Client: My target is a glyoxalase-like domain-containing protein from Actinomycetes, with this sequence: MGVEVQVTFDCADPGALVEFWAYAVGGTVQPPPDGFASWAEALTAWGVPISEHNSRSAVIDPGGVTPRLFFQRVPEPKTAKNRVHLDLRAAPGLTGASRTGSAWAT

The starting design is an antibody Fv: VH: EVQLVQSGAEVKKPGSSVKVSCKASGYTFTDHYIHWVRQAPGQGLEWIGYIEPASGFTKYAQKFQGRVTLTSDKSTSTAYMELSSLRSEDTAVYYCARRKRGRLGFAVWGQGTTVTVSS VL: DIQMTQSPSSLSASVGDRVTITCRASEHVIVLVSWYQQKPGKVPKLLIYNNDKLQEGVPSRFSGSGSGTDFTLTISSLQPEDVATYYCQHFYDEAWTFGQGTRLEIK

The predicted pose of the binder on its target:
């Protein structure tokens, strides 16, 4: 029996990094909950200050191949290389040359 | 119409500082990002950094860390770039550009501000 | 760090030619590339984002692709108004970096 894994990235700009990783893994940026047309609308309705609207983001894979990737803003700058990195491989039956390779979390 | 309008040309002496303004209109200033890019005469584009006006968060290219300061004023929808300790190689056109939230490219550019650093 | 080397640095082609400009990554990593056009005396204009997405209002003769370490901008049929300098830009490690540019002229 395995345990589900979520990968969390500490970063400076969740909104930029989430676009990169959605492309990289063939996933999607997590959409707002039903009833909202955008994250800005949902966050405003929940009383989240505009200054925090880019504090978190996520990539999901509806096909269930890639675990959820979660991005949270931290104030600390990156001062060293990561000791863990994600190696991406094309899935069987996909043409994934542009998605084959290593990508580093920031 | 989305527009970025920059302050006028500057002539500066080595060792001084310059502060360029970029006034945004036609959109909600706190929804998006302002990047700064420069271009020396006859040279290519060089990324300087960006600010997120909503939070005040900034990130700088390593080359400019310690010399550049990006700020913004939400009440006037204006972003600012200050570059200190100017040298002759800082002579360039300085652009502001808007990155739309959720995108990685820069689709809207200011007209540019020429900064000349000379004795 | 990832270096992006743009080639060629300049080229001349005839109206109607297929033109290809390449931006090459120094390492086998995934990057997202944007392409910009800058005409003499004008500000840069975004053509392509996310490797292959056409920016709104850009003619369909422009296209982008990426493969391994090579990322390309293609103009399927060169027009006189395409005389410009073209820049690639990559996003990696939360930083944006421009290529050195390619000057395109008409023969």
């Amino acid at each position: 029996m395995g345990v589900e894994v979520q990968v969390t990235f500490d970063c400076a700009d969740p909104g930029a990094l989430v676009e990169f990783w959605a492309y990289a893994v063939g996933g999607t940026v997590q959409p707002p909950p039903d009833g909202f047309a955008s994250w800005a609308e949902a966050l405003t309705a929940w009383g989240v200050p505009i200054s925090e609207h880019n504090s978190r983001s996520a990539v999901i894979d509806p096909g269930g191949v890639t675990p959820r990737l979660f991005f949270q803003r931290v104030p600390e700058p990156k001062t060293a290389k990561n000791r863990v990195h994600l190696d991406l491989r094309a899935a069987p039956g996909l043409t994934g040359a542009s998605r084959t390779g290593s990508a580093w979390a920031t | 119409e989305v527009q970025l309008v920059q302050s006028g040309a500057e002539v500066k002496k080595p060792g001084s500082s310059v502060k360029v303004s970029c006034k945004a209109s036609g959109y909600t200033f706190t929804d998006h990002y302002i990047h700064w890019v420069r271009q020396a005469p006859g040279q290519g584009l060089e990324w300087i950094g960006y600010i997120e006006p909503a939070s005040g968060f900034t990130k700088y290219a390593q080359k400019f860390q310690g010399r550049v300061t990006l700020t913004s004023d939400k009440s006037t929808s204006t972003a600012y770039m200050e570059l200190s300790s100017l040298r002759s190689e800082d002579t360039a056109v300085y652009y502001c550009a808007r990155r739309k939230r959720g995108r990685l490219g820069f689709a809207v550019w200011g007209q540019g501000t020429t900064v000349t650093v000379s004795s | 760090d990832i270096q992006m080397t743009q080639s060629p640095s300049s080229l001349s082609a005839s109206v109607g030619d297929r033109v290809t400009i390449t931006c090459r990554a120094s390492e086998h990593v995934i990057v997202l590339v944007s392409w910009y056009q800058q005409k003499p005396g004008k500000v840069p204009k975004l053509l392509i984002y996310n490797n292959d997405k056409l920016q709104e209002g850009v003619p369909s003769r422009f296209s982008g692709s990426g493969s391994g370490t090579d990322f390309t901008l293609t103009i399927s049929s060169l027009q006189p108004e395409d005389v410009a300098t073209y820049y690639c830009q990559h996003f990696y490690d939360e930083a944006w970096t421009f290529g050195q540019g390619t000057r395109l002229e008409i023969k």

How does it sit on the target?

Consultant: Every structure and outcome here is a computed prediction, with no experimental confirmation. Numbering is sequential along each chain. I call binder residues heavy or light, and all others belong to the target.

The heavy chain covers a largely polar patch. Heavy Y33, heavy Y50 and heavy R99 converge on target D13, while heavy E52 pairs with target R73. The light chain covers a greasier surface, with light I30, light L32 and light F91 gathered around target F20.

Client: What does light Y92G do as a first step?

Consultant: It is expected to reduce affinity. The tyrosine, in CDR-L3, rests against target W104, and the variant has no reliable pose. Glycine removes the ring and frees the backbone, so it may unsettle the loop. The starting design remains the incumbent, the best so far and the base for the next step.

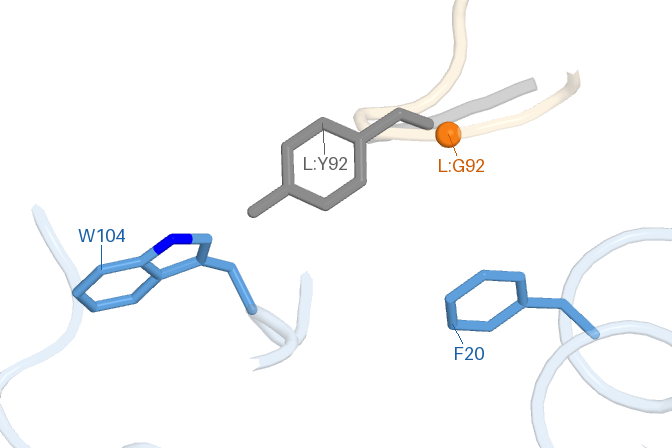
Light Y92G near target F20 and W104, with the old side chain in gray, the new one in orange and target residues in blue. Dashes in these pictures mark polar contacts in a single prediction; only those that persist from model to model count as bonds in the text.

Client: And light E94S, in the same loop?

Consultant: Predicted affinity is about the same, so the incumbent stays. The glutamate lies against target C11, A12, L17 and T106, hydrogen bonding to T106 and the backbone of A12 and D13. Serine only grazes L17 and T106, and light Y92 loses target W104. The contacts don't explain why so much can go at so little cost.

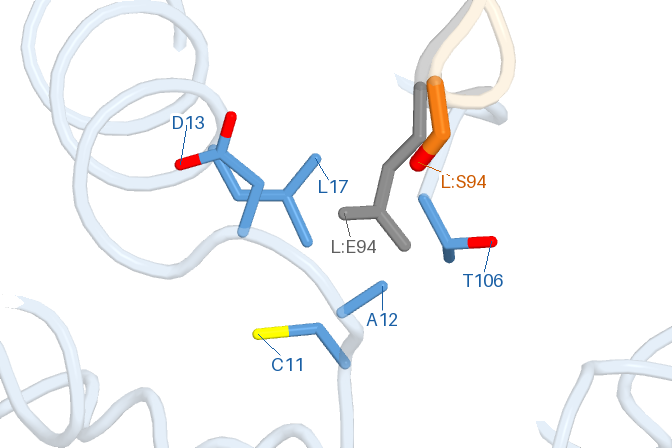
Light E94S with target C11, A12, D13, L17 and T106.

Client: What about heavy S55G?

Consultant: Affinity is expected to hold steady, and the substitution is not kept. This CDR-H2 serine touches target S51 and hydrogen bonds to R73, whereas glycine just brushes S51. The hydroxyl appears dispensable, perhaps because water can satisfy the arginine equally well.

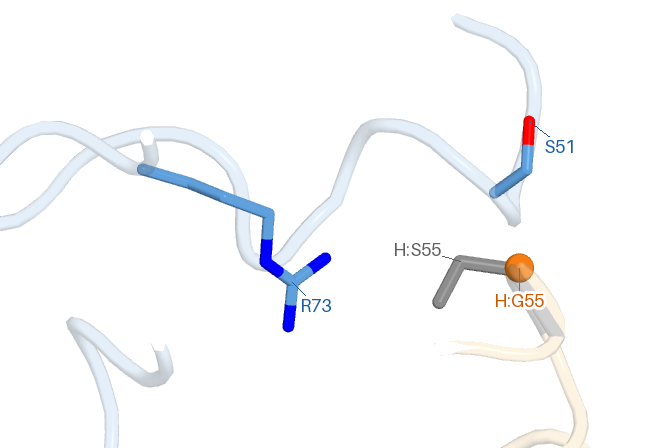
Heavy S55G beside target S51 and R73.

Client: How do light L32Y and light N51R fare together?

Consultant: The pair is expected to reduce affinity and is dropped. In the incumbent, light L32 in CDR-L1 nestles against target F20 and Y23, and light N51 in CDR-L2 hydrogen bonds to Y23. The variant cannot be placed with confidence. Larger side chains may crowd this target helix, but either substitution could be responsible.

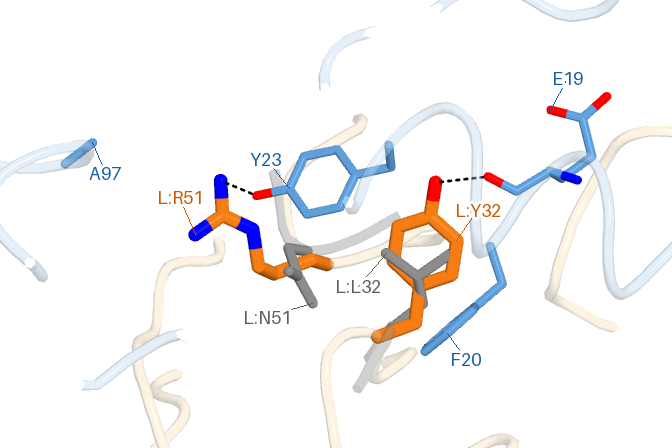
Light L32Y and light N51R with target E19, F20, Y23 and A97.

Client: What follows from light I30V with light D93G?

Consultant: Little change in affinity is expected, so the incumbent stands. In CDR-L1, valine keeps the isoleucine's contacts with target F20, Y23, A24 and R99, but loses L88 and a backbone hydrogen bond to S102. Glycine gives up the aspartate's salt bridge to target K78, which suggests that this charge pair contributes little.

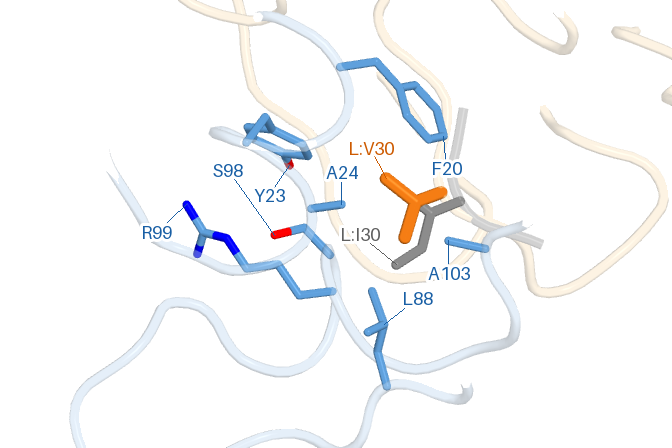
Light I30V among target F20, Y23, A24, L88 and R99.

Client: And heavy Y33D with heavy E52W?

Consultant: This step is expected to reduce affinity, and neither substitution is kept. Heavy Y33, in CDR-H1, hydrogen bonds to target D13 and N54. Heavy E52, in CDR-H2, hydrogen bonds to target N54 and forms a salt bridge with R73. No dependable pose emerges for the variant. Aspartate could repel target D13, while tryptophan replaces a complementary charge with bulk.

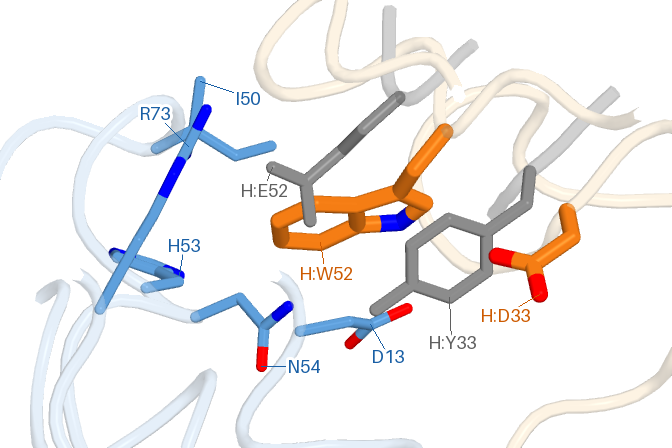
Heavy E52W and heavy Y33D with target D13, I50, H53, N54 and R73.

Client: What happens with heavy R99M and light D93V?

Consultant: They are expected to reduce affinity and are set aside. They remove the salt bridges from heavy R99, in CDR-H3, to target D13 and from light D93 to target K78, leaving the pose uncertain. Since light D93G is tolerated, I suspect the loss of arginine beside an acidic patch, though this step doesn't isolate it.

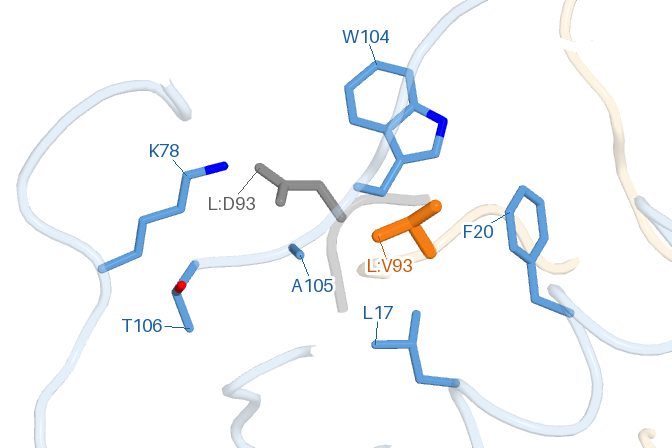
Light D93V near target L17, F20, K78, W104 and T106.

Client: How about light D93P alone?

Consultant: Expected affinity stays about level, and the incumbent is unchanged. Proline exchanges the salt bridge to target K78 for nonpolar contact with L17, F20 and W104, while light Y92 shifts from target W104 to F20. The gains may simply offset the losses.

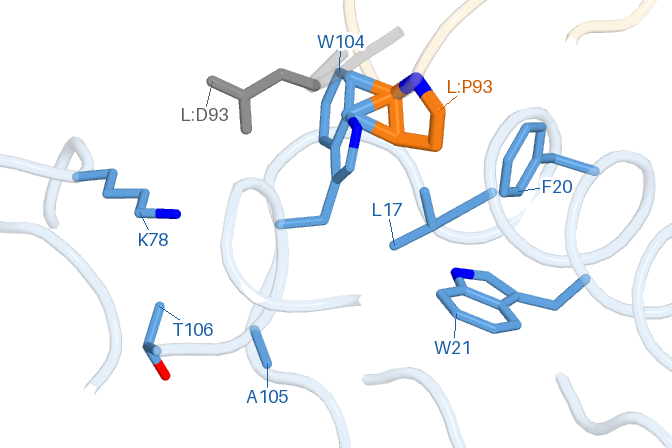
Light D93P with target L17, F20, K78 and W104.

Client: What do heavy Y50R and heavy R101N give?

Consultant: Together they are expected to reduce affinity, so both are dropped. Heavy Y50, in CDR-H2, leans on target D13 and hydrogen bonds to it, whereas heavy R101, in CDR-H3, only skims target N54. The variant's placement is unreliable. Arginine might seem a natural partner for aspartate, but it may fit this space less well than a ring, and the other substitution could also matter.

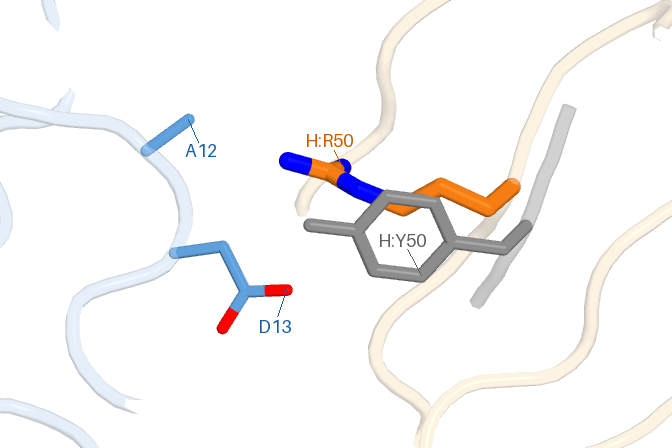
Heavy Y50R beside target A12 and D13.

Client: And heavy S55Q with light L32A?

Consultant: Reduced affinity is expected, and the incumbent stays. The serine meets target S51 and R73, and the leucine meets F20 and Y23, but the new contacts are uncertain. Alanine may be too short to cover those aromatic rings, or glutamine too long for the serine's place.

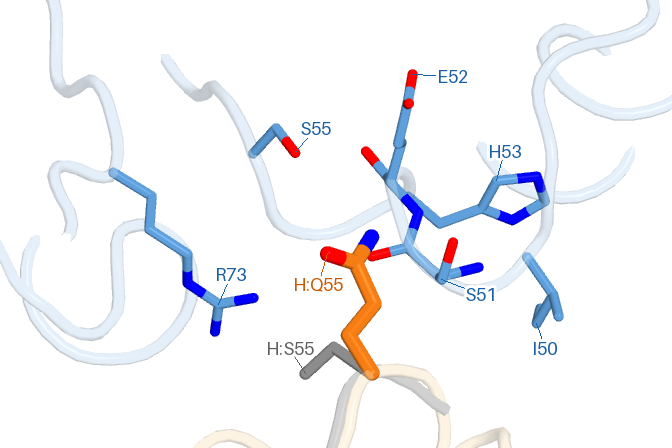
Heavy S55Q, with the variant laid onto the earlier design's pose, near target I50, S51 and R73.

Client: What about light N51L with light Y92L?

Consultant: These are expected to reduce affinity and are not carried forward. Leucine can reproduce neither the asparagine's hydrogen bond to target Y23 nor the tyrosine's flat face against W104. With no trustworthy pose, I can't say which matters more.

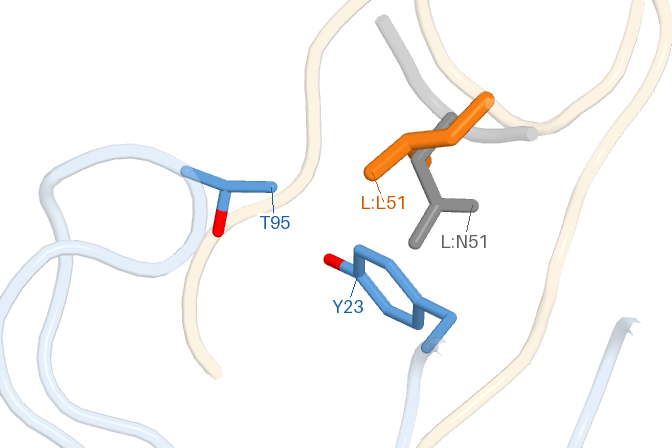
Light N51L near target Y23 and T95.

Client: How does light L32M with light D93L compare?

Consultant: It is expected to leave affinity much as it is, so the incumbent holds. Methionine covers target F20 and Y23 as the original leucine does, which fits a preference for a medium-sized hydrophobic side chain. Light L93 loses the bridge to target K78 and finds no lasting partner, again suggesting that the bridge is optional.

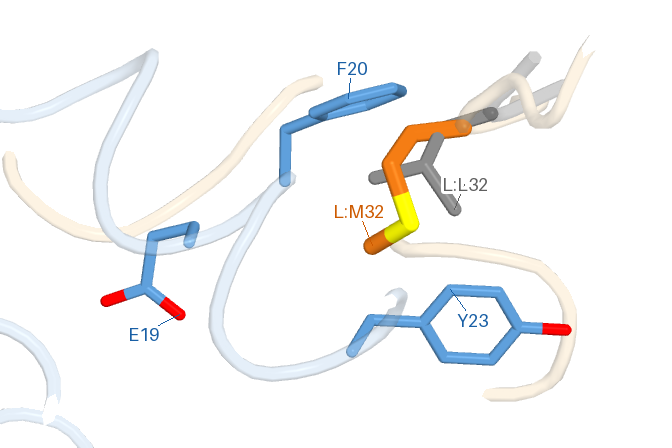
Light L32M with target E19, F20 and Y23.

Client: What does heavy E52Y do by itself?

Consultant: It is expected to reduce affinity, so the glutamate stays. That residue hydrogen bonds to target N54 and pairs with R73, while the tyrosine variant has no convincing pose. This substitution isolates the position. As with the earlier tryptophan, the likely trouble is a neutral, bulky ring where a smaller acid fits.

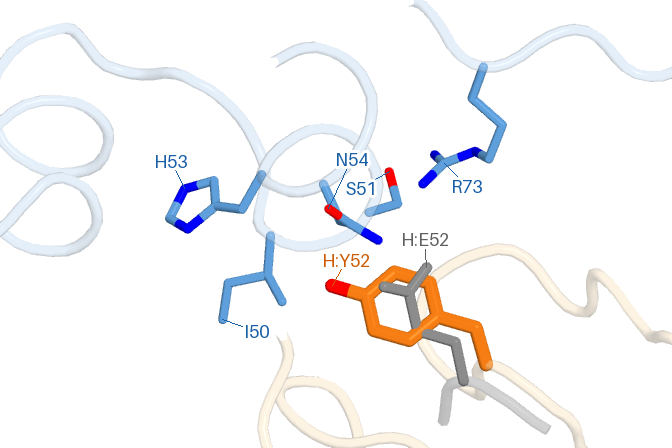
Heavy E52Y among target I50, S51, H53, N54 and R73.

Client: And heavy Y33K with heavy F57Q?

Consultant: This pair is expected to enhance affinity, and the variant becomes the incumbent. Lysine replaces the tyrosine's hydrogen bonds with a salt bridge to target D13. In CDR-H2, where phenylalanine merely rests on target A12 and R73, glutamine hydrogen bonds to the A12 backbone and to R73.

Nearby, heavy R99 and the backbone of heavy G102 engage target E19. Against that, heavy Y50 loses its hold on target D13, heavy S55 loses its bond to target R73, and heavy E52 comes close to the like charge of target D13. Better polar pairing overall may explain the gain, but neither substitution can take the credit alone.

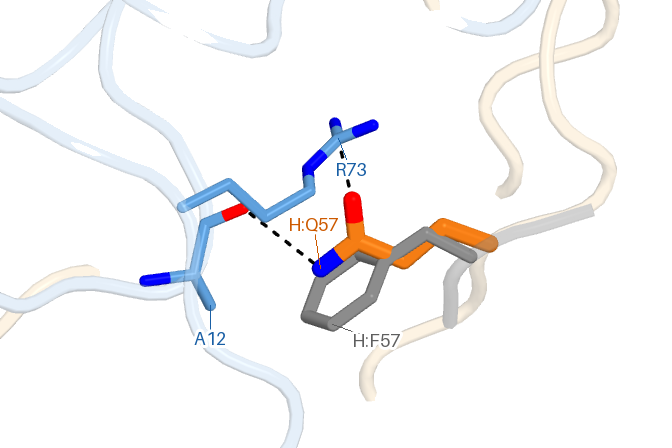
Heavy F57Q beside target A12 and R73.

Client: From there, what do heavy K33N and light L32I do?

Consultant: They are expected to enhance affinity greatly, and both enter the incumbent. Asparagine swaps the lysine's salt bridge for a hydrogen bond to the same target D13. Isoleucine keeps the leucine's contacts with target F20 and Y23, and heavy R99 settles against target A16. A compact polar group and a differently branched hydrophobe may fit more snugly, but the contacts don't explain so large a gain or show which substitution supplies it.

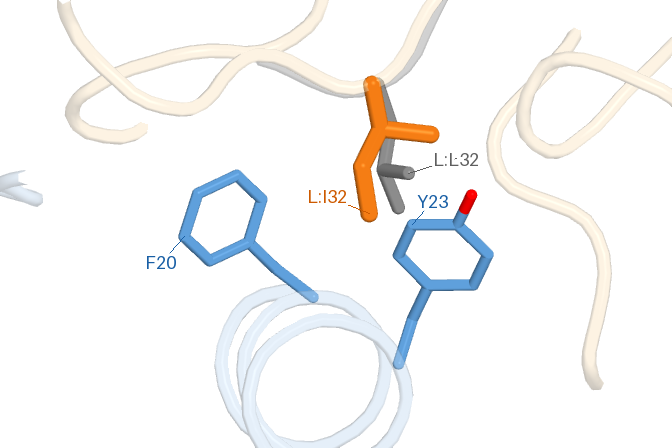
Light L32I with target F20 and Y23.

Client: What about heavy G102Y?

Consultant: No clear shift in affinity is expected, so glycine stays in CDR-H3. Its backbone hydrogen bond to target E19 gives way to a ring lying along G15, V18 and E19. Heavy R99 also switches its salt bridge from target E19 to D13. The added surface may only repay the polar contacts lost on that helix.

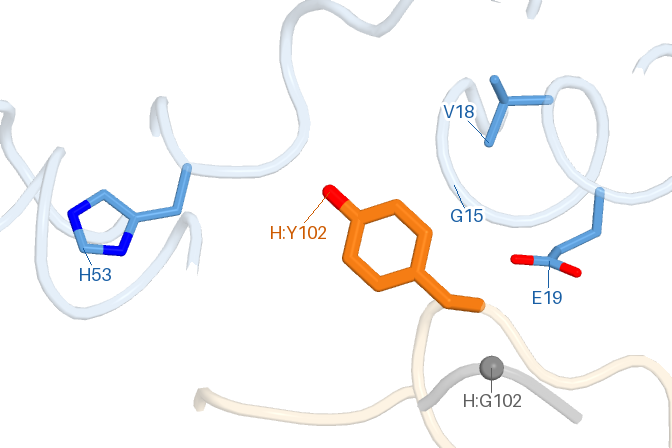
Heavy G102Y, with the old binder laid onto the new pose, near target G15, V18, E19 and H53.

Client: And heavy Y50F?

Consultant: This substitution is expected to enhance affinity and joins the incumbent. By now the tyrosine makes only glancing contact with target A12 and D13, whereas phenylalanine sits against both. Heavy Q57 and heavy K59 also close in on target A12, and the glutamine hydrogen bonds to the backbone of target V74. Burying a hydroxyl without a partner is costly, so removing it plausibly lets the ring sit closer.

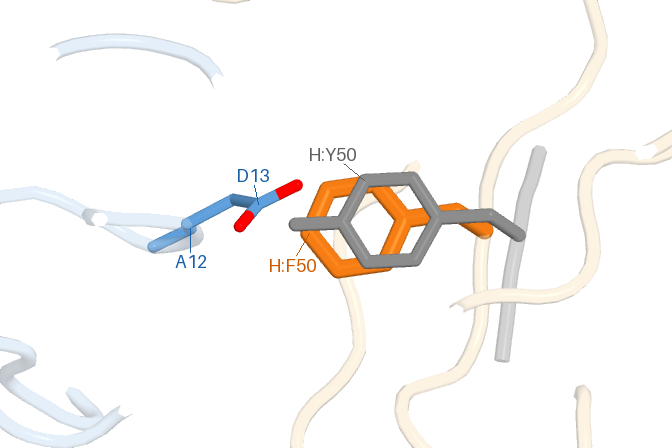
Heavy Y50F beside target A12 and D13.

Client: What comes of heavy L104P with light I30W?

Consultant: They are expected to reduce affinity sharply, and the incumbent stands. Heavy L104, in CDR-H3, lies across target A16, E19 and F20. Proline makes no persistent contact, and neighbouring heavy R103 loses its backbone hydrogen bond to target E19. Light I30 touches target L88 and R99 in the incumbent, while tryptophan instead meets F20, Y23, A24, T100 and G101. Proline may distort the heavy loop, or the large ring may shift the fit, and this step cannot separate the two.

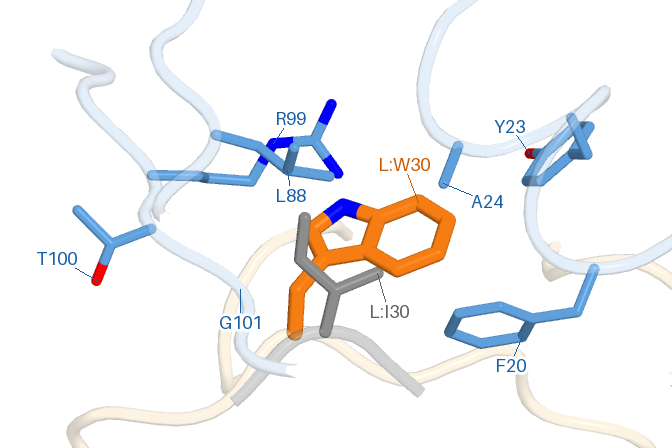
Light I30W among target F20, Y23, A24, L88, R99, T100 and G101.

Client: Which design is best overall?

Consultant: The one carrying heavy Y33N, heavy Y50F, heavy F57Q and light L32I, which together are expected to enhance affinity greatly over the start. Its interface is predicted with confidence, and its sequence is: VH: EVQLVQSGAEVKKPGSSVKVSCKASGYTFTDHNIHWVRQAPGQGLEWIGFIEPASGQTKYAQKFQGRVTLTSDKSTSTAYMELSSLRSEDTAVYYCARRKRGRLGFAVWGQGTTVTVSS VL: DIQMTQSPSSLSASVGDRVTITCRASEHVIVIVSWYQQKPGKVPKLLIYNNDKLQEGVPSRFSGSGSGTDFTLTISSLQPEDVATYYCQHFYDEAWTFGQGTRLEIK

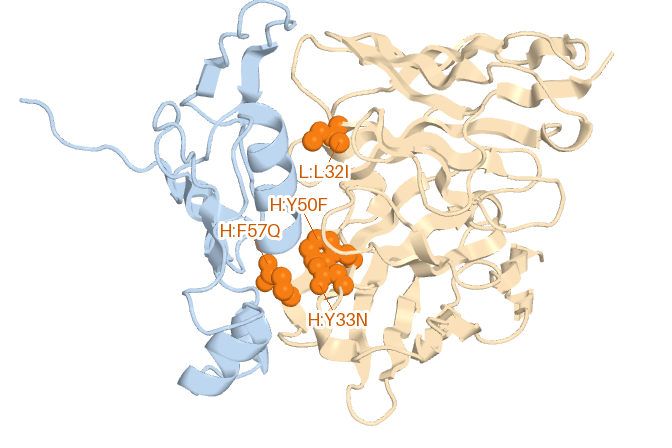
The whole final complex, with the target in pale blue, the binder in pale orange and side chains that differ from the start as orange spheres.

Client: So what does this target want from a binder?

Consultant: Around target A12, D13 and R73, the predictions favor well-matched polar groups beside a plain aromatic ring. Heavy N33 hydrogen bonds to target D13, heavy Q57 reaches the target backbone, heavy E52 supplies an acid for target R73, and heavy F50 covers target A12 and D13. Only the last two rest on single substitutions.

Along the target helix from A16 to Y23, they favor medium-sized hydrophobes at light I32 and heavy L104, a positive charge at heavy R99 near target E19, and a hydrogen bond from light N51 to target Y23, all inferred from paired steps. They also favor keeping light Y92, although its contact with target W104 seems dispensable. Heavy S55, light D93, light E94 and heavy G102 each tolerate some change.

The predictions disfavor an aromatic in place of heavy E52 and glycine in place of light Y92. More tentatively, they argue against an acid at heavy position 33, arginine at heavy position 50, very small or bulky residues at light position 32, and proline at heavy position 104 combined with tryptophan at light position 30.